The target is an M35 family metallo-endopeptidase from Citrobacter: MIRDLSISERAVVRHAHQMACDICGKVIASTDGQLECCIARFMLARSTASRIMTIREDFKKILNKLKTFNPEIDAHFRRDEGQDCFAYVYPHIDTVIYIGDQFFTSKRRGKDTPAGTFIHEISHFNSVLSTKDNAYGDDINELNFALARKNADSYEYIAEMFF

The starting binder is a nanobody, numbered sequentially along its chain: QVQLQESGGGLVQAGGSLRLSCAVSGSFKRIYIMDWYRQAPGKQRELVASLRSGGSTDYADSVKGRFTITRDNAKNTVYLQMNSLKPEDTAVYYCHAMVSLRWNPRHHNHYWGQGTQVTVSS

Modelled complex:
């Protein structure tokens, strides 16, 4: 059932949104050495100055889009009660994130977090990066740079290193 | 792979009825959402009706009370019953599904049918 967030749900979403903005900012401000490690680990690619710059620019796009969402505006975050997922978006409707039941059961830090979920879902927007859900956890390590840039988990897992 | 096959479009006079069908086939673990969209010439594609896995439905204001979305789980088929059709309902109607190919509540993929033409004459 699609509805507005409850008061308690909104508090969780507000914290996750702030944390998502914070960790994106940390990725953008990080050293080249820190990003080199992330590219090697999560994109299975040799780092170059060009590739490091590309990833910073990708995270700037994600952060800029994240900043257009306001947790206090019901139209921006819709609750899909009874939907057994973390969250979802429609790539062509870049003004709404839908919140599933599993969003409220995840850890606030580490892997597969509410903050990481927002970075993941924002990357799906056609106006941002048009990522897909092509790789599965262990499979992401076998992707080349170009393929990894089209995989939402690549961006989520990089960001989740910066809590 | 997941495929969506639409049927039931055609030409109908204003005030008439049509029933669209969308059959889902292929290899998947779960269907989260089944939707109908439409696109009239020169307009953006718009949501018409949505059916979620929990059974809840949503409709565009322009079709409320006239259109009904239903699902036959045994056939993996969604239906759009369109009553009291108007010339403004003339469009290509697209079936859309949001699906999980494997169990992972963070992953979802979107699939679209080829579309079926509905033409409502005055």
């Amino acid at each position: 059932m699609i509805r507005d967030l409850s008061i308690s749900e909104r508090a969780v979403v507000r914290h996750a949104h702030q944390m998502a903005c914070d960790i994106c900012g940390k990725v953008i401000a990080s050293t080249d050495g820190q990003l080199e490690c992330c590219i090697a680990r999560f994109m299975l690619a040799r780092s170059t100055a060009s590739r490091i710059m590309t990833i910073r620019e990708d995270f700037k796009k994600i952060l800029n889009k994240l900043k257009t969402f306001n947790p206090e505006i019901d139209a921006h975050f819709r609750r899909d009660e009874g939907q057994d997922c973390f969250a979802y978006v429609y790539p062509h409707i870049d003004t709404v994130i839908y919140i599933g039941d599993q969003f409220f059961t995840s850890k606030r830090r580490g892997k597969d977090t509410p903050a990481g979920t927002f970075i993941h879902e924002i990357s799906h927007f056609n106006s941002v990066l048009s990522t897909k859900d092509n790789a599965y956890g262990d499979d992401i390590n076998e992707l080349n740079f170009a393929l990894a840039r089209k995989n939402a988990d690549s961006y989520e897992y990089i960001a989740e290193m910066f809590f | 792979q997941v495929q969506l096959q639409e049927s039931g479009g055609g030409l109908v006079q204003a005030g008439g009825s049509l029933r669209l069908s969308c059959a889902v086939s292929g290899s998947f673990k779960r269907i989260y959402i089944m939707d109908w969209y439409r696109q009239a010439p020169g307009k953006q594609r718009e949501l018409v009706a949505s059916l979620r896995s929990g059974g809840s439905t949503d409709y565009a204001d322009s079709v409320k009370g006239r259109f009904t979305i239903t699902r036959d789980n045994a056939k993996n088929t969604v239906y759009l019953q369109m009553n009291s059709l108007k010339p403004e309902d003339t469009a290509v109607y697209y079936c859309h599904a949001m699906v999980s190919l494997r169990w992972n509540p963070r992953h979802h993929n979107h699939y679209w049918g080829q579309g079926t033409q509905v033409t409502v004459s005055s």

Every structure and effect reported here comes from computational prediction rather than measurement.

The S56→D + N109→P variant should bind far less tightly than the starting design, which remains the reference. In CDR2, S56 packs against target M1 and hydrogen-bonds to its backbone, while N109 in CDR3 grazes target D133. The variant cannot be placed reliably, so either the added charge or proline's backbone constraint could be responsible.

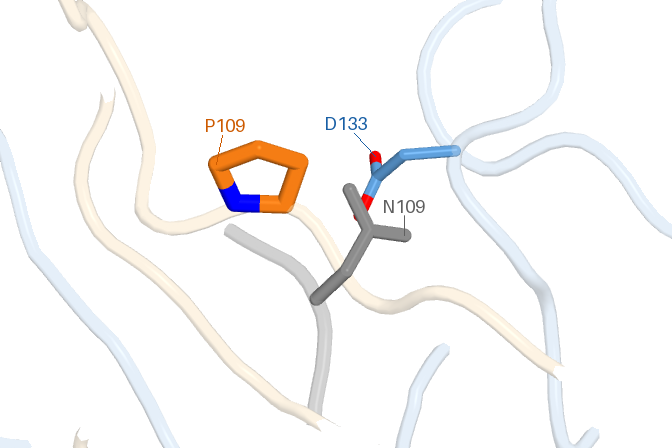
N109→P beside target D133, with the old side chain gray, the new one orange and the target blue. Dashes in these pictures mark polar contacts in a single prediction; the discussion ignores those that don't recur across predictions.

R30→K + R102→S is a probable improvement and becomes the reference. Lysine preserves the salt bridge from CDR1 to target D84, while serine gives up CDR3's marginal contact with target A135 and Y136. These contacts do not explain the gain.

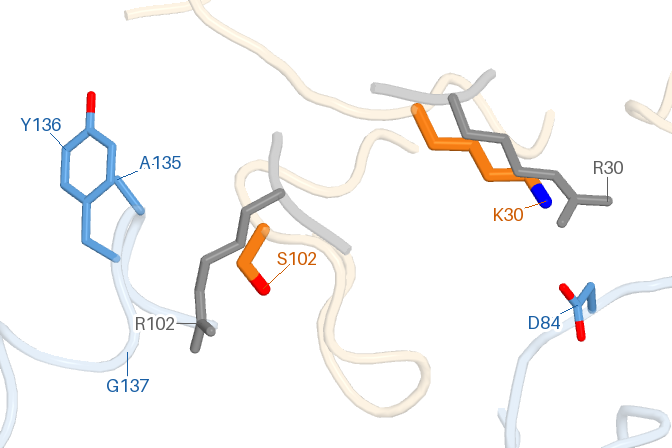
R30→K + R102→S with target D84, A135 and Y136.

The binder with S27→V + P105→S is predicted to be a weaker hit than the reference and is dropped. Position 27 makes no lasting contact in either form. In CDR3, S105 keeps the backbone hydrogen bond to target F86 but loses proline's packing against that aromatic residue, a plausible source of the decline.

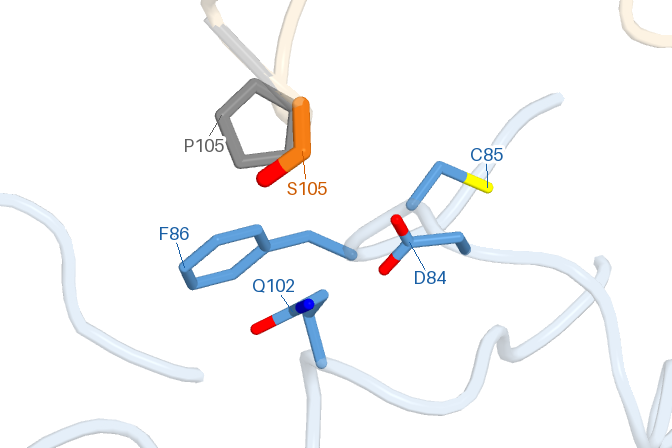
P105→S with target D84, C85, F86 and Q102.

The K30→R + Y32→F + N109→Y variant loses much of its predicted affinity and is set aside, with no dependable pose. Arginine already served at position 30, directing suspicion to the other mutations. Phenylalanine removes the hydroxyl of Y32, which lies against target Q83 and C85, and tyrosine may crowd the site where N109 now hydrogen-bonds to the backbone of target D133.

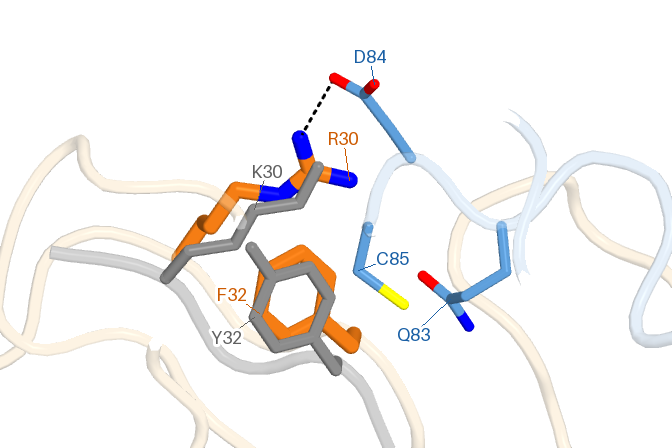
K30→R + Y32→F with target Q83, D84 and C85.

The P105→S + H108→L variant should bind much more weakly than the reference, which stands. In CDR3, H108 hydrogen-bonds to target A87, E121 and D133, whereas leucine only rests against target C85 and Y88. Binder S105 also loses hold of target F86. Since P105→S cost less in its earlier pairing, losing the polar histidine probably adds to the damage.

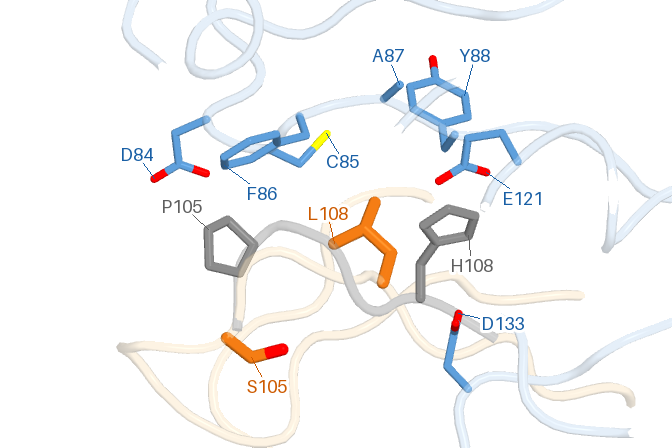
P105→S + H108→L with target F86, Y88, E121 and D133.

Y32→V + I33→A + P105→K is a probable improvement, and all three mutations enter the reference. In CDR1, valine keeps the backbone hydrogen bond to target Q83 and packs against target Y88, which the shortened residue 33 relinquishes. K105 retains the backbone bond and packing with target F86, reaches target Q102, and takes over the salt bridge to target D84 from binder K30, which turns to target Q83. Elsewhere, binder S50 gains a hydrogen bond to target Y90, and binder R52 loses its salt bridge to target D80. Lysine's long, positively tipped chain seems suited to neighboring aromatic and acidic residues, although its contribution is not isolated.

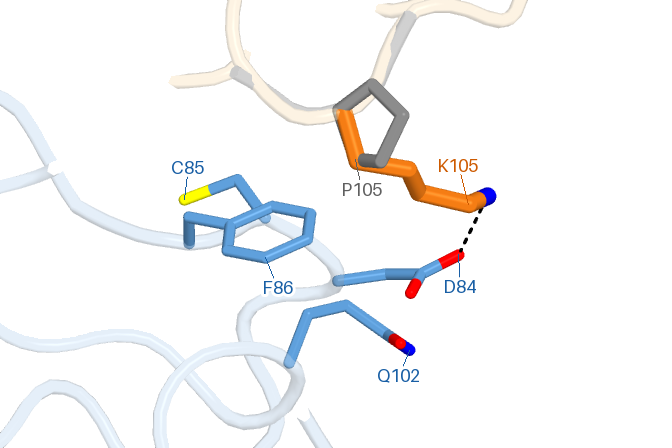
P105→K with target D84, F86 and Q102.

The binder with K30→Y + R52→I is modelled as a far weaker hit, without a reliable pose, and is discarded. K30 hydrogen-bonds to target Q83, while R52 in CDR2 lies against target I2, Y90 and Y98 and hydrogen-bonds to Y88 and Y98. Isoleucine has neither arginine's reach nor its donor groups, which may explain the loss.

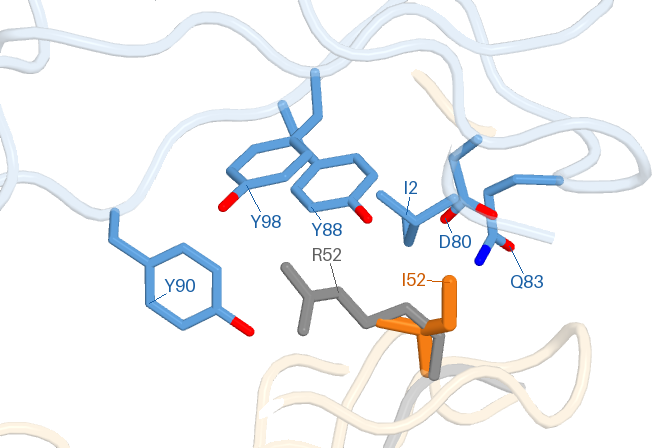
R52→I, overlaid on the reference pose, with target I2, Y88, Y90 and Y98.

The S50→I + S56→T variant suffers a large loss of predicted affinity and is not kept. These CDR2 serines hydrogen-bond to target Y90 and the backbone of target I2, respectively. Isoleucine removes a hydroxyl and both replacements add branching, but with the placement uncertain, crowding is only a conjecture.

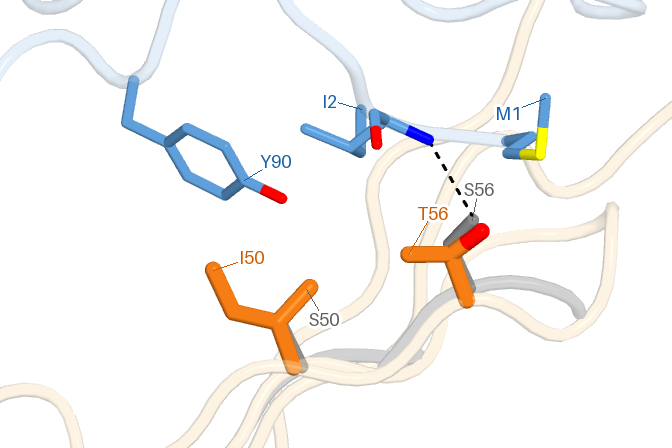
S50→I + S56→T with target M1, I2 and Y90.

The K105→S + H108→L variant should bind far less tightly, leaving the reference unchanged. Serine forfeits the salt bridge to target D84 and the backbone bond to F86, while leucine trades a backbone bond to target D133 for packing against Y88. The nanobody shifts and loses hydrogen bonds to target Y88 and Y90, suggesting that CDR3 helps position the other loops.

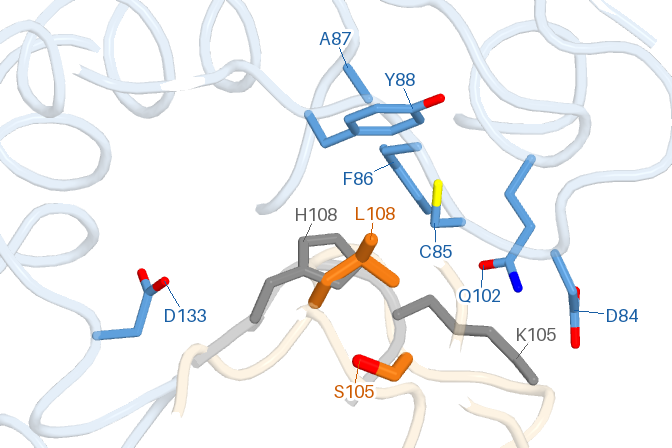
K105→S + H108→L with target D84, F86, Y88 and D133.

R52→L + H110→K is probably a severe impairment and is rejected. No trustworthy pose emerges. Because H110 in CDR3 only brushes target V89 and P91, the likelier cause is leucine's inability to replace arginine's hydrogen bonds to the target tyrosines.

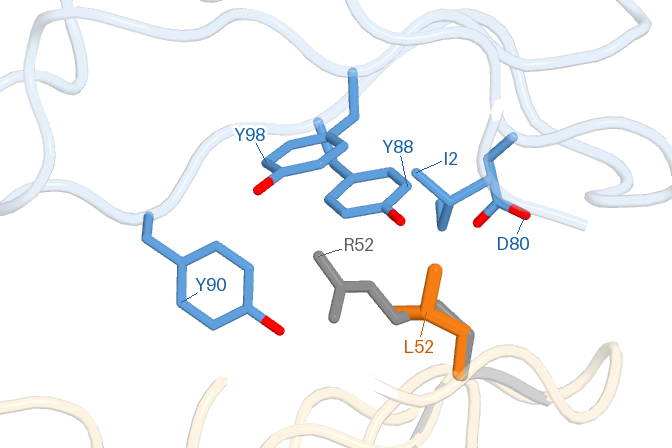
R52→L, overlaid on the reference pose, with target Y88, Y90 and Y98.

The binder with S53→T + S56→E is expected to be a much weaker hit and is also dropped. S53 hydrogen-bonds to target Q83 and S56 sits against target M1 and I2, but neither replacement holds a contact. The nanobody moves, bringing its framework Y37 to target N126, perhaps because larger residues fit poorly along CDR2.

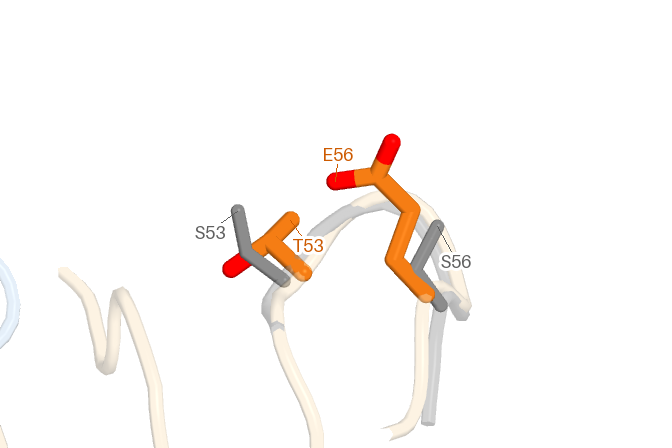
S53→T + S56→E, with the reference binder overlaid on the new pose and no target residue near enough to draw.

The V32→H + H107→Y + H108→Y variant falls sharply in predicted affinity and is not retained. H107 contacts target D133 and D153, whereas tyrosine, in a shifted pose, engages target T117, H120, E121 and E156, among others. Binder Y108 hydrogen-bonds to target Q83 instead of D133, and binder H32 loses the backbone bond to Q83. The new contacts apparently cannot offset those displaced, including that between binder D35 and target Y90.

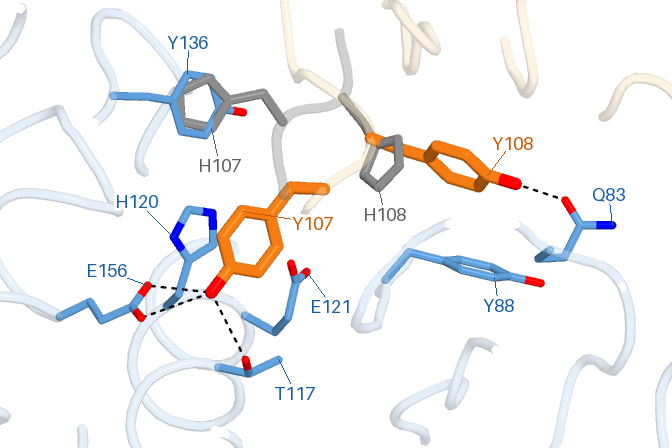
H107→Y + H108→Y with target Q83, Y88, T117, H120 and E156.

The D35→E + R52→P variant should bind much less tightly than the reference, which is kept. D35 hydrogen-bonds to target Y90, and glutamate may carry the same charge too far out. Proline removes arginine's reach toward the target tyrosines and could distort CDR2, though the modelled complex is too uncertain to tell.

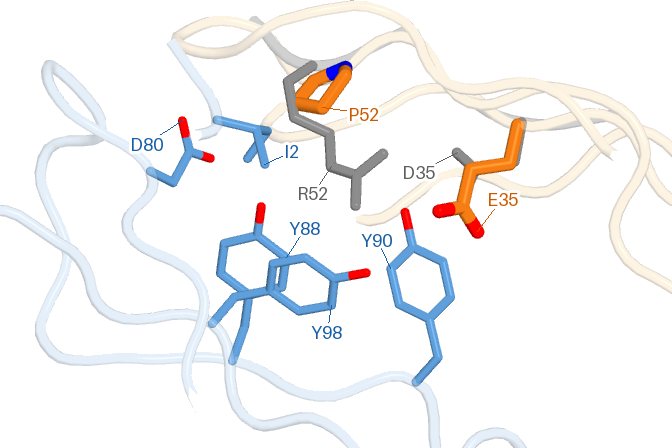
D35→E + R52→P, overlaid on the reference pose, with target Y88, Y90 and Y98.

R52→A + S56→F + R106→V is probably a major impairment and is discarded, lacking a credible pose. In CDR3, R106 forms salt bridges with target D112, D153 and E156 and hydrogen-bonds to Y157, none of which a valine side chain can do. With CDR2 also losing its arginine and gaining bulk beside target M1, the causes cannot be separated.

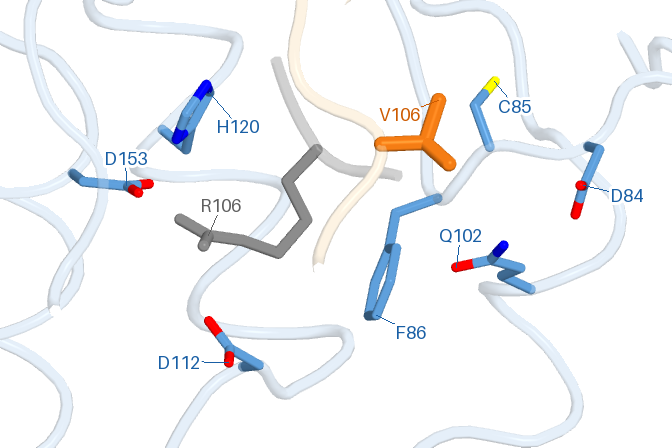
R106→V with target F86, D112, H120 and D153.

The binder with D35→T + R106→H is computed to be a far weaker hit, with no settled placement, and is set aside. Histidine, shorter and mostly neutral, seems a poor partner for the target's acidic cluster, while threonine may fail to reach target Y90.

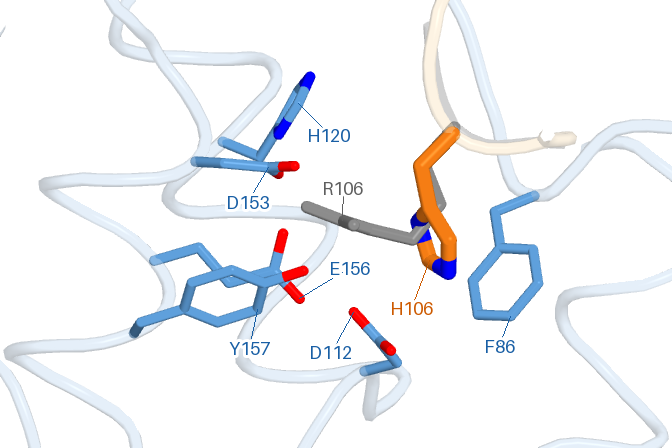
R106→H with target D112, D153, E156 and Y157.

The S56→F + H107→Y + H110→S variant loses predicted affinity heavily and is rejected. Its pose is unresolved, but the large rings may disrupt the hydrogen bonds from S56 to target I2 and from H107 to target D153. Binder H110 has little contact to lose.

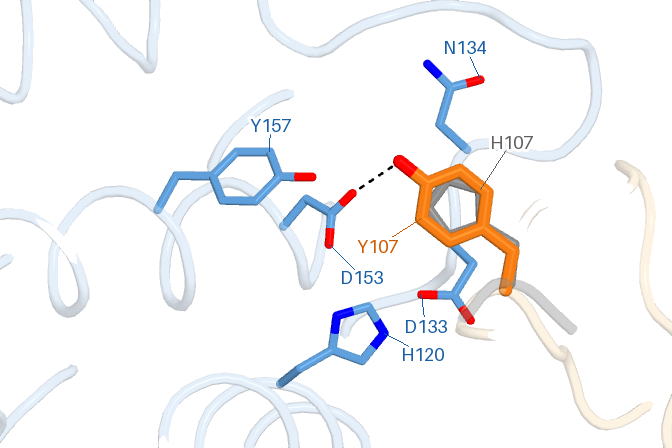
H107→Y with target H120, D133 and D153.

The D35→N + R106→Y variant should bind far more weakly, so the reference again stands. Both replacements can hydrogen-bond, but they remove the charges facing target Y90 and the acidic cluster. No convincing pose results, suggesting that polarity alone is insufficient at one or both sites.

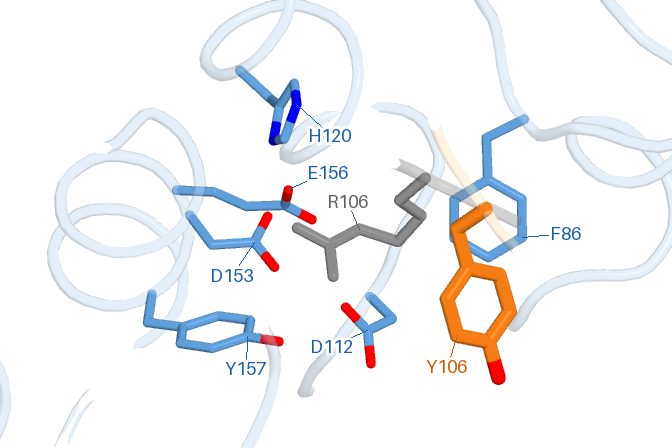
R106→Y with target F86, D112, D153 and E156.

A33→F + R52→G is probably a large impairment and is not carried forward. Phenylalanine adds bulk where alanine just skims target Y90, and glycine removes the side chain lying against that same tyrosine. Either could account for the lack of a well-defined complex.

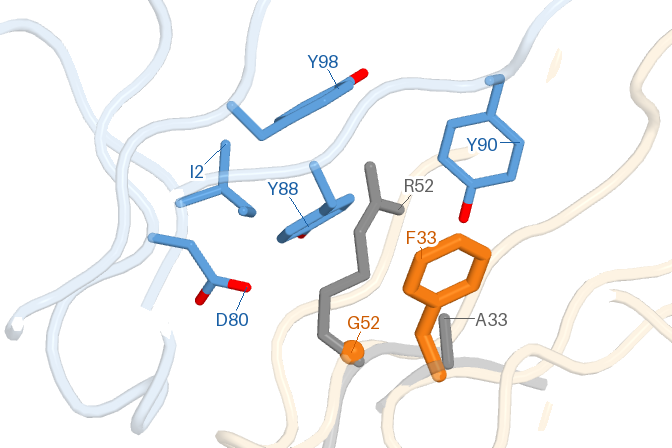
A33→F + R52→G, overlaid on the reference pose, with target Y88, Y90 and Y98.

The best design overall carries R30→K + Y32→V + I33→A + R102→S + P105→K and is predicted to bind far better than the start: QVQLQESGGGLVQAGGSLRLSCAVSGSFKKIVAMDWYRQAPGKQRELVASLRSGGSTDYADSVKGRFTITRDNAKNTVYLQMNSLKPEDTAVYYCHAMVSLSWNKRHHNHYWGQGTQVTVSS

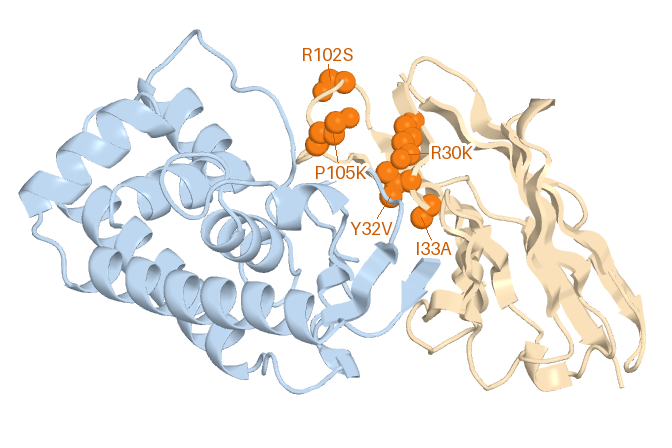
The final complex, with the target pale blue, the binder pale orange and the mutated side chains as orange spheres.

Against this target, the predictions favor long, positive side chains in CDR3: K105 beside target D84 and F86, and R106 among target D112, D153 and E156, followed by histidines at binder positions 107 and 108 near target D133. The target's Y88, Y90 and Y98 are best met by polar partners, namely binder D35, S50 and R52. Compact V32 and A33 in CDR1 and serines at 53 and 56 in CDR2 complete the preferred surface. The predictions disfavor replacing R52, R106 or D35, enlarging the CDR2 serines, and introducing serine at 105, tyrosine at 107, or leucine or tyrosine at 108. Because every variant combines mutations, each of these preferences remains an inference.